# Side-chain changes in a minibinder against a plant yippee-like protein

Target, protein yippee-like from Mesangiospermae (possibly a single domain of it): MGRIFLVELDGRVYKCKFCGSHLALADDLVSKSFHCRRGKAYLFNIVVNIIVGAQEERMMLSGMHTVADIFCCCCGQIVGWKYEAAHDKSQKYKEGKFVLERGRIVDGAESEFYLDTRPSMSDNEDA

Starting binder, 71 residues: MKPEKKIRVRAGPGGSREHYDQQLEAVLKLAKRRAKDEKIYRRVAKLIIRKFEKGEKGEEDYFTIEDLLAQ

Here is the predicted structure of the unmutated complex.
């Protein structure tokens, strides 16, 4: 018997656009400067309430990566991908991190005085 | 005075082992960021793992990371 544990985050929360489930805190946002063919995307250290799909190798603009699509665990909609491995040493900072596609999430109510402070400018992904 | 921010973890509908493992990993990472040092984190991580095990059996429905850190 495997029960799904759900996480309710507190603070500035990014949510699934389709069902409102909590996905990530702004505190875990690494970069808002990612892009893919479907639009803007945000890189996060930690994402909750997701199912990680099958791994596949994907040639991205920044080089070969092993990635898995990620899905909201409550509604099943795809919300982005996880970087499982980066084959280029310069890209290894992405390993274990998650991308949420901007068009698949919503920015929740602001409850932190931290606004979206962004450390990175570079975005060279094709997912 | 603002209410304390708490990360709440609650049991939901049934799921897969893969989802369980992914969610446990995420909660452990959230706790690691909030713990003051490795010793505190390791104590809290053991508690989180036990909470997940109890939840899988239907014996635990809710906890917060902050409550575990305060122990």
């Amino acid at each position: 018997m495997g029960r799904i544990f759900l996480v309710e985050l507190d603070g500035r929360v990014y949510k699934c656009k389709f069902c409102g489930s909590h996905l990530a805190l702004a505190d875990d946002l690494v970069s808002k400067s990612f892009h893919c063919r479907r639009g803007k995307a945000y890189l996060f250290n930690i994402v909750v309430n997701i199912i990680v799909g099958a791994q596949e190798e994907r040639m991205m603009l920044s080089g070969m990566h092993t990635v898995a699509d990620i899905f909201c665990c409550c509604c099943g909609q795809i919300v982005g991908w996880k970087y499982e491995a980066a084959h280029d040493k310069s890209q290894k900072y992405k390993e274990g991190k998650f991308v949420l596609e901007r068009g698949r999430i919503v920015d929740g109510a602001e409850s932190e005085f931290y606004l979206d402070t962004r450390p990175s400018m570079s975005d060279n992904e094709d997912a | 005075m603002k209410p304390e921010k708490k990360i709440r973890v609650r049991a939901g509908p049934g799921g897969s082992r893969e989802h369980y493992d992914q969610q446990l990993e995420a909660v452990l990472k959230l706790a690691k960021r909030r713990a003051k040092d490795e010793k505190i984190y390791r104590r809290v991580a053991k508690l989180i793992i036990r909470k997940f095990e109890k939840g899988e059996k239907g014996e635990e429905d809710y906890f917060t990371i902050e409550d575990l850190l305060a122990q």

The site consisted mostly of strands and loops. The binder's first strand paired with the target's N-terminal strand through backbone hydrogen bonds to I4, L6 and E8, while its first helix lay across target I46, N49, I51 and V52. Binder V9, Q23 and F52 gathered around target F5, and binder R10, R33 and D61 formed salt bridges with target E8, D28 and R3, respectively.

All structures and binding changes described here were computed, not observed. Each mutant was made from the best design so far, the baseline, and compared with it.

## R34G

Binder R34, in the first helix, only grazed target L25. With glycine there, the predicted interface was far worse than the baseline's. No reliable pose emerged. So slight a contact hardly explained the loss, but glycine may have destabilized the helix.

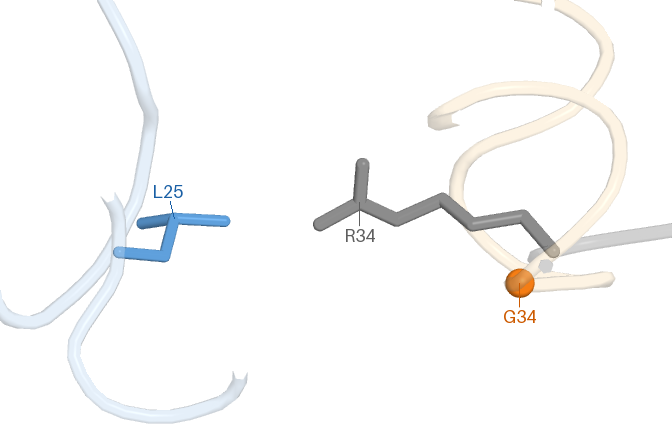
R34G beside target L25, with the old side chain gray, the new one orange and the target's residues blue. Here and below, any dashes link polar atoms that lie close in one sampled model; a bond that most other predictions lack is treated as absent in the text.

## L30V

Binder L30, a turn earlier, rested against target I46. With valine present, the binder's hold was predicted to loosen greatly. V30 still reached I46, but the salt bridge from binder D61 to target R3 disappeared. A shorter, β-branched residue may have altered how the helix sat.

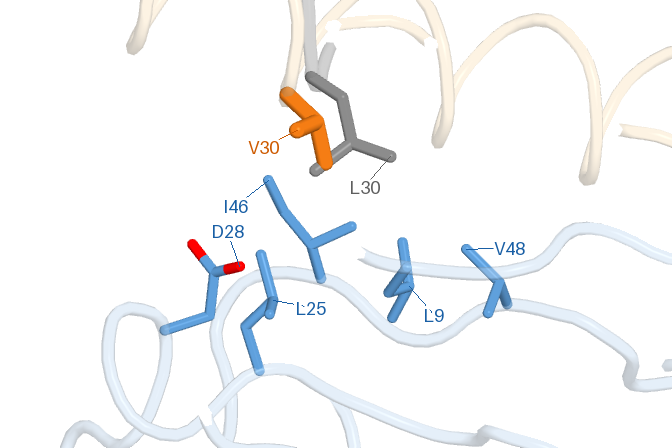
L30V among target L9, L25, D28, I46 and V48.

## P13I

Binder P13, in the first strand, shared a backbone hydrogen bond with target I4. Computed affinity after P13I was about unchanged. Isoleucine only brushed I4, while binder R8 gained a salt bridge to target E8, perhaps offsetting the lost bond. Proline stayed.

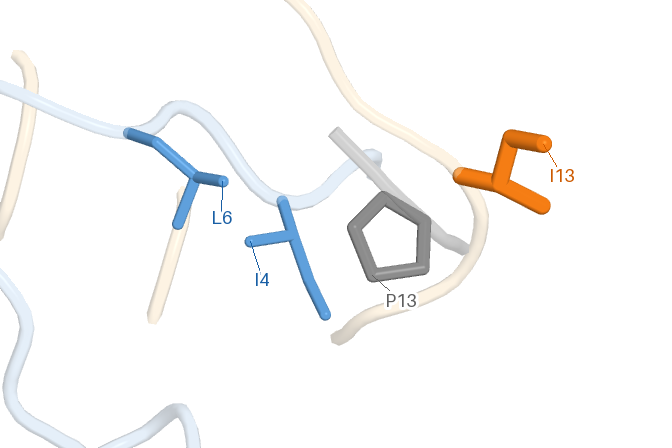
P13I beside target I4 and L6.

## K2P

Binder K2, in the N-terminal loop, had no persistent contact with the target. The change to proline seemed to help predicted binding, and this mutant became the baseline. P2 made no lasting contact either. Elsewhere, binder R34 gained a salt bridge to target D10, although binder E66 also brought a like charge near that aspartate. Any benefit was probably indirect, perhaps from a stiffer terminus.

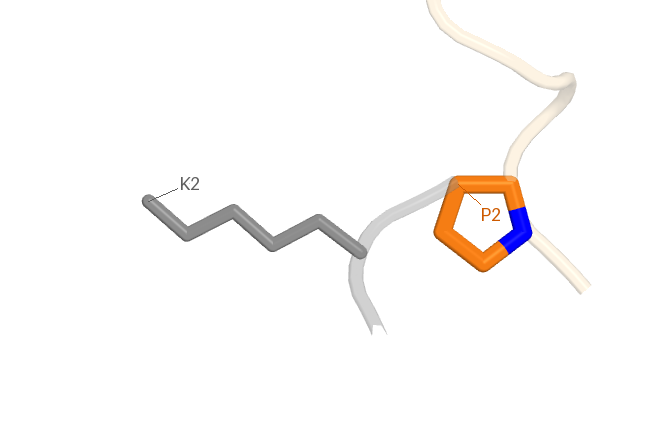
K2P, with the old binder laid onto the new pose and no target residue near enough to draw.

## Q23D

Binder Q23, in the first helix, hydrogen-bonded to the backbones of target F5 and N49 and to the N49 side chain, and lay against F5, V7 and V48. Aspartate produced much weaker modelled binding. Of those contacts, D23 kept only the bond to the N49 backbone, and binder G55 lost its backbone bond to target R3. A short carboxylate cannot donate hydrogen bonds as an amide does, and was probably costly to bury.

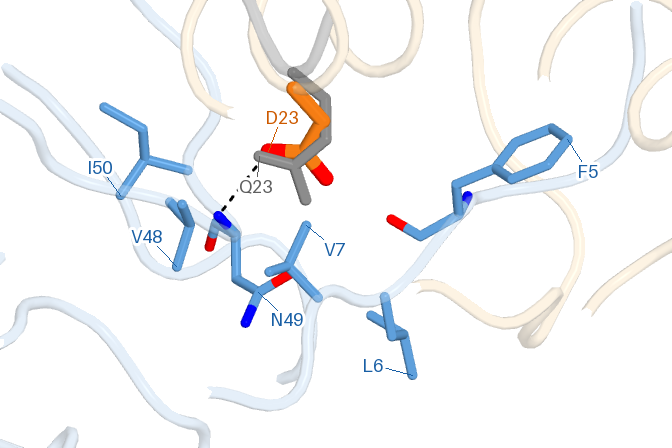
Q23D among target F5, V7, V48 and N49.

## Q22R

The neighbouring binder residue, Q22, lay against target I50, V52 and F98. Compared with the baseline, Q22R gave far looser predicted binding. Arginine bonded to the backbone of target V47 and kept I50 and F98, but left V52, while binder Q23 lost target V7. A long cation may have been ill suited to this hydrophobic patch near target K82.

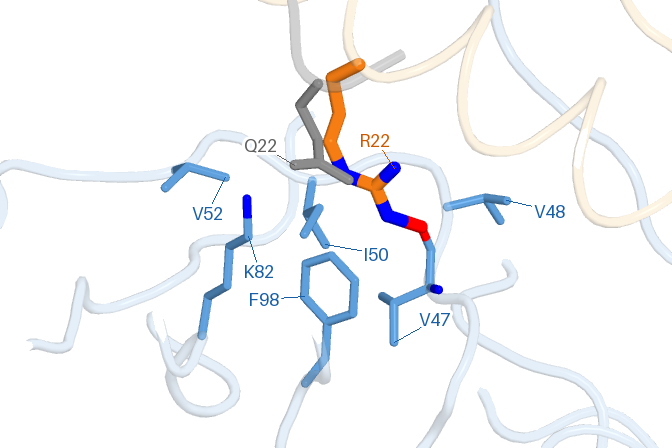
Q22R with target V47, I50, V52, K82 and F98.

## Q23N

This change shortened binder Q23, the link between target F5 and N49, while retaining an amide. The computed interface was far poorer than the baseline's. N23 preserved the hydrogen bonds and touched target V7, but no longer nestled against F5 or V48. The binder G15 bond to target G2 and the binder R34 bridge to target D10 also vanished. Glutamine's reach apparently mattered along with its amide.

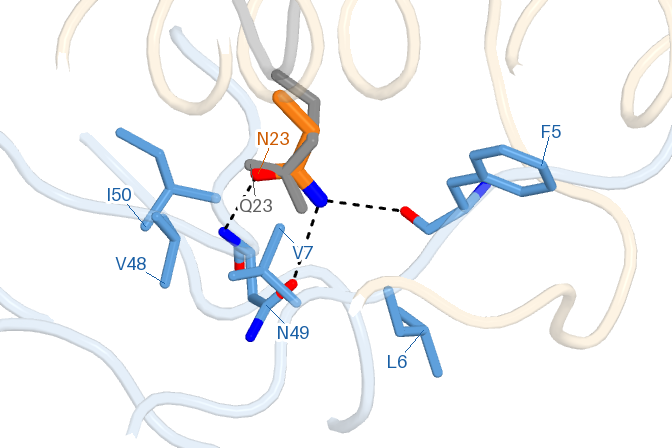
Q23N among target F5, V7, V48 and N49.

## F52P

Binder F52, in the second helix, leaned on target F5. With proline in its place, the hold was expected to slacken sharply. The mutant could not be placed on the target with confidence. Proline removed the aromatic contact and probably distorted the helix too.

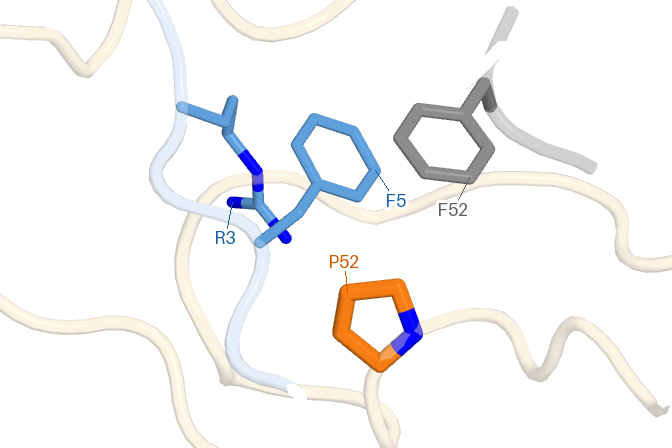
F52P laid onto the earlier design's pose, beside target R3 and F5.

## G58Y

Binder G58, in a loop, made glancing contact with target R3. Predicted affinity after G58Y was greatly reduced. Tyrosine found no stable partner. Binder H19 gained target I51, but it and binder A11 lost contacts with target F5, and binder G55 lost its bond to R3. The loop may have needed a conformation that glycine adopts more easily.

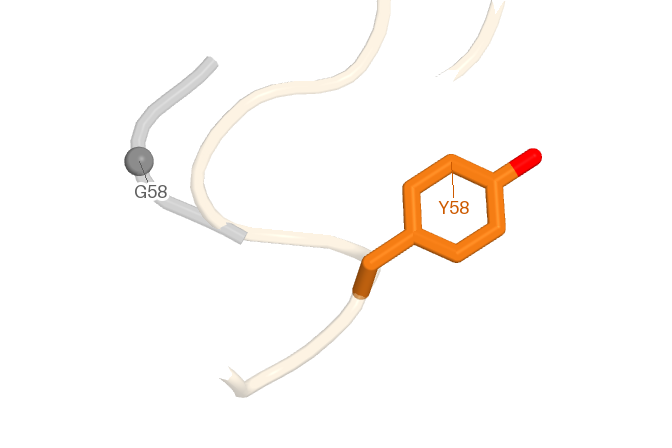
G58Y, with the old binder laid onto the new pose and no target residue within drawing range.

## A26V

Binder A26, in the first helix, sat just within reach of target I46, V47 and V48. In the model, valine seemed to hurt badly. It pressed against V48, but binder Q22 lost target I50 and F98, and binder Q23 lost target V7. The added bulk probably propped the helix away from the surface.

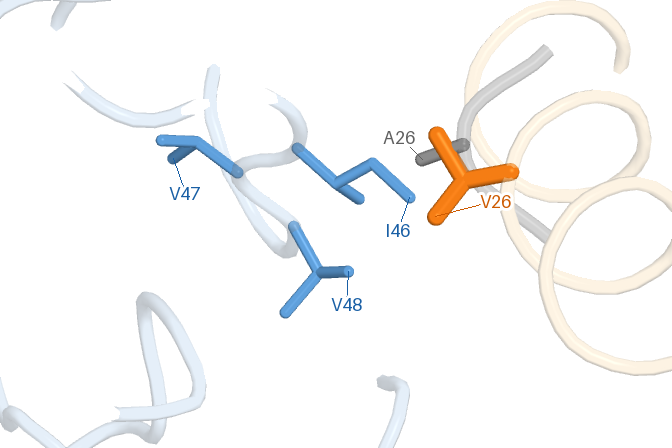
A26V facing target I46, V47 and V48.

## A11W

Binder A11, in the first strand, touched target F5. Tryptophan produced weaker predicted binding. It contacted both R3 and F5 of the target, yet binder Q23 lost target V7. Accommodating the large ring may have disturbed the fit nearby.

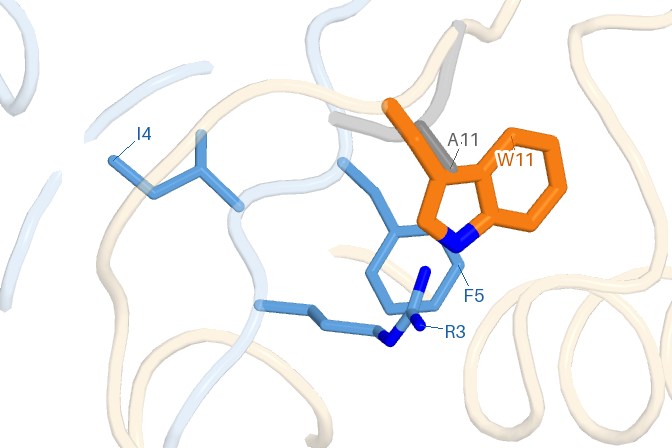
A11W beside target R3, I4 and F5.

## V9M

Binder V9, on the same face of that strand, also met target F5. Against the baseline, V9M gave much tighter predicted binding, and it was carried forward with K2P. Methionine spanned target F5 and V7. Binder Y20 and Q23 gained target I4, and binder H19 gained target I51, although some contacts went, including those of binder A11 and H19 with F5. The longer, flexible side chain probably filled hydrophobic space that valine could not reach.

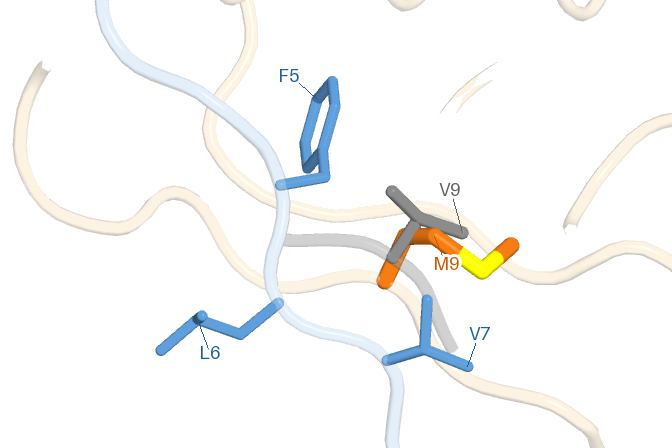
V9M beside target F5, L6 and V7.

## K5R

Binder K5, in the N-terminal loop, lay against target D10. With arginine, the predicted interface was about equal to the new baseline's. R5 kept that contact and added a hydrogen bond to the D10 backbone and a salt bridge to target D27. Competition from water may have left these bonds worth little, and the change was not kept.

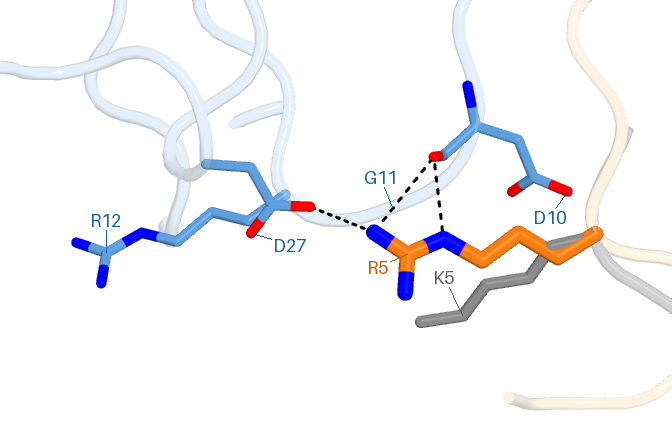
K5R near target D10, G11, R12 and D27.

## R10M

Binder R10 paired its backbone with target L6 and its charge with target E8. With methionine present, the modelled hold loosened greatly. Both interactions vanished, and M10 merely skimmed target I4 and L6. Since methionine has the same backbone groups, the salt bridge may have been helping to keep the strands together.

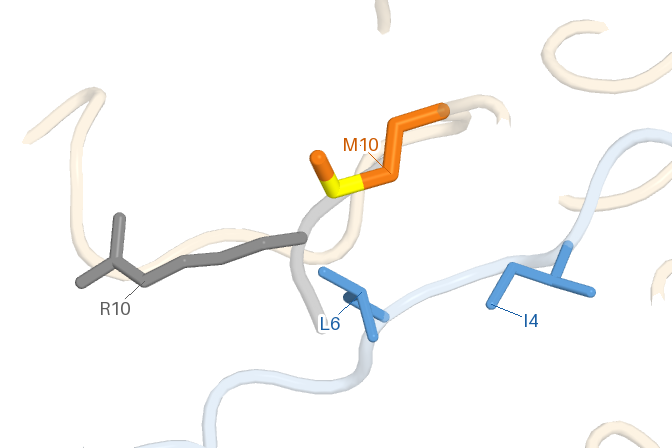
R10M near target I4 and L6, with the old binder laid onto the new pose.

## F52V

Here valine replaced the ring that binder F52 set against target F5. Computed affinity fell steeply. V52 still touched F5, and binder Y20 and Q23 now did too, but binder H19, Q22 and Q23 lost target I51, I50 and I4, respectively. The large ring probably supported the arrangement of both helices around F5.

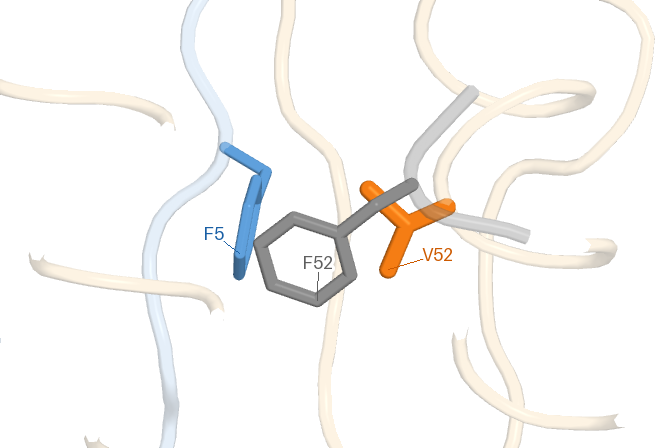
F52V beside target F5.

## Q22L

Binder Q22 still lay across target I50, V52 and F98. Changing it to leucine seemed to do little to predicted binding, and glutamine stayed. L22 retained I50 and V52 but not F98. Together with Q22R, this suggested that a neutral, medium-sized side chain mattered more than the amide.

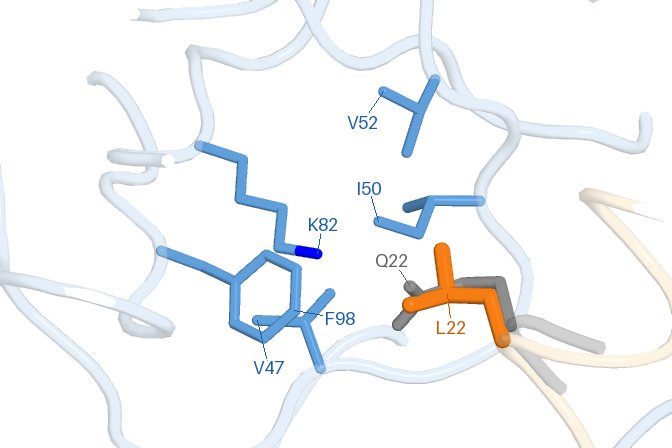
Q22L with target V47, I50, V52, K82 and F98.

## A26L

Leucine replaced binder A26, which lightly touched target I46, V47 and V48. It produced far weaker computed binding. L26 reached target V48 and I50, but binder Q22 again lost I50 and F98, and binder Q23 lost target V7. Leucine suits helices better than valine does, so the shared losses pointed to crowding.

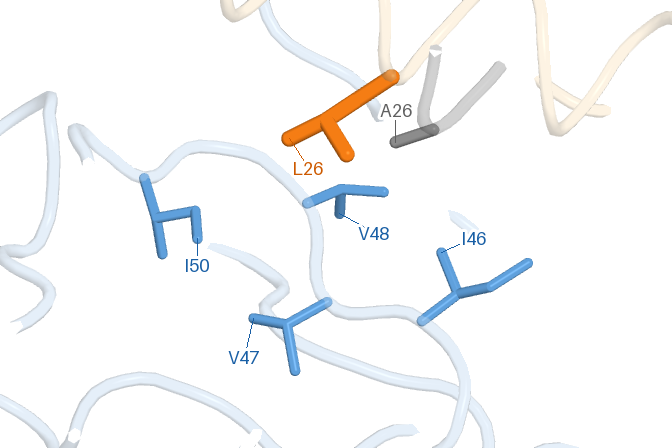
A26L facing target I46, V47, V48 and I50.

## H19N

Binder H19, early in the first helix, nestled among target I4, I51 and C73. Relative to the baseline, asparagine gave much looser predicted binding. N19 kept C73 and bonded to the backbone of target I50, but lost I4 and I51. Binder P13 and Q23 also lost their contacts with I4. The new hydrogen bond apparently could not replace the ring's broad surface.

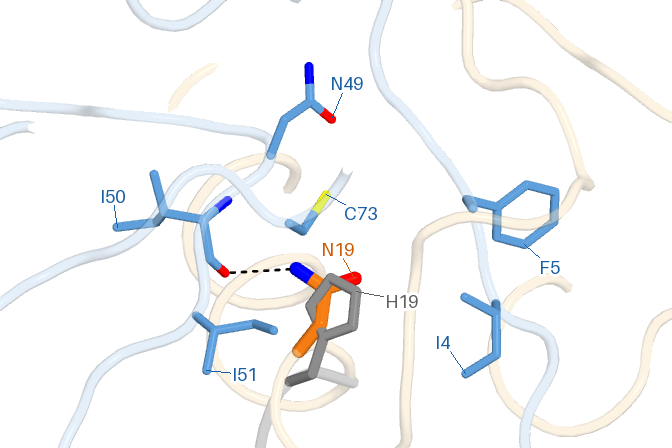
H19N among target I4, I50, I51 and C73.

## The final design and what the target wants

The best design carried K2P and V9M and was predicted to bind far better than the start, with a confidently modelled interface.

Final binder: MPPEKKIRMRAGPGGSREHYDQQLEAVLKLAKRRAKDEKIYRRVAKLIIRKFEKGEKGEEDYFTIEDLLAQ

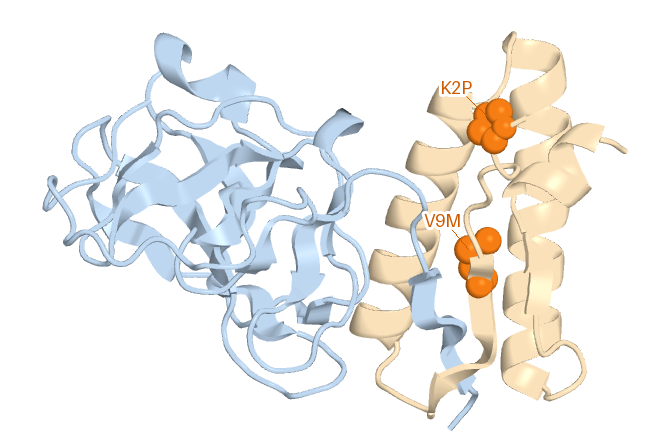
The final complex, with the target pale blue, the binder pale orange and the side chains changed by K2P and V9M as orange spheres.

The predictions favored a binder strand paired along target I4 to E8, with a long, flexible hydrophobic residue at binder position 9 covering target F5 and V7, and arginine at position 10 facing target E8. In the binder's helices, they favored histidine's ring at 19, a neutral side chain of moderate size at 22, glutamine's full reach at 23, leucine over valine at 30 and phenylalanine at 52. Proline at binder position 2 was preferred despite making no steady contact.

They disfavored added bulk at binder positions 11, 26 and 58, helix-breaking residues at 34 and 52, a positive charge at 22 and a negative one at 23. Extra polar contacts at position 5 brought no predicted gain, and a new contact often came at the expense of those the first helix already made.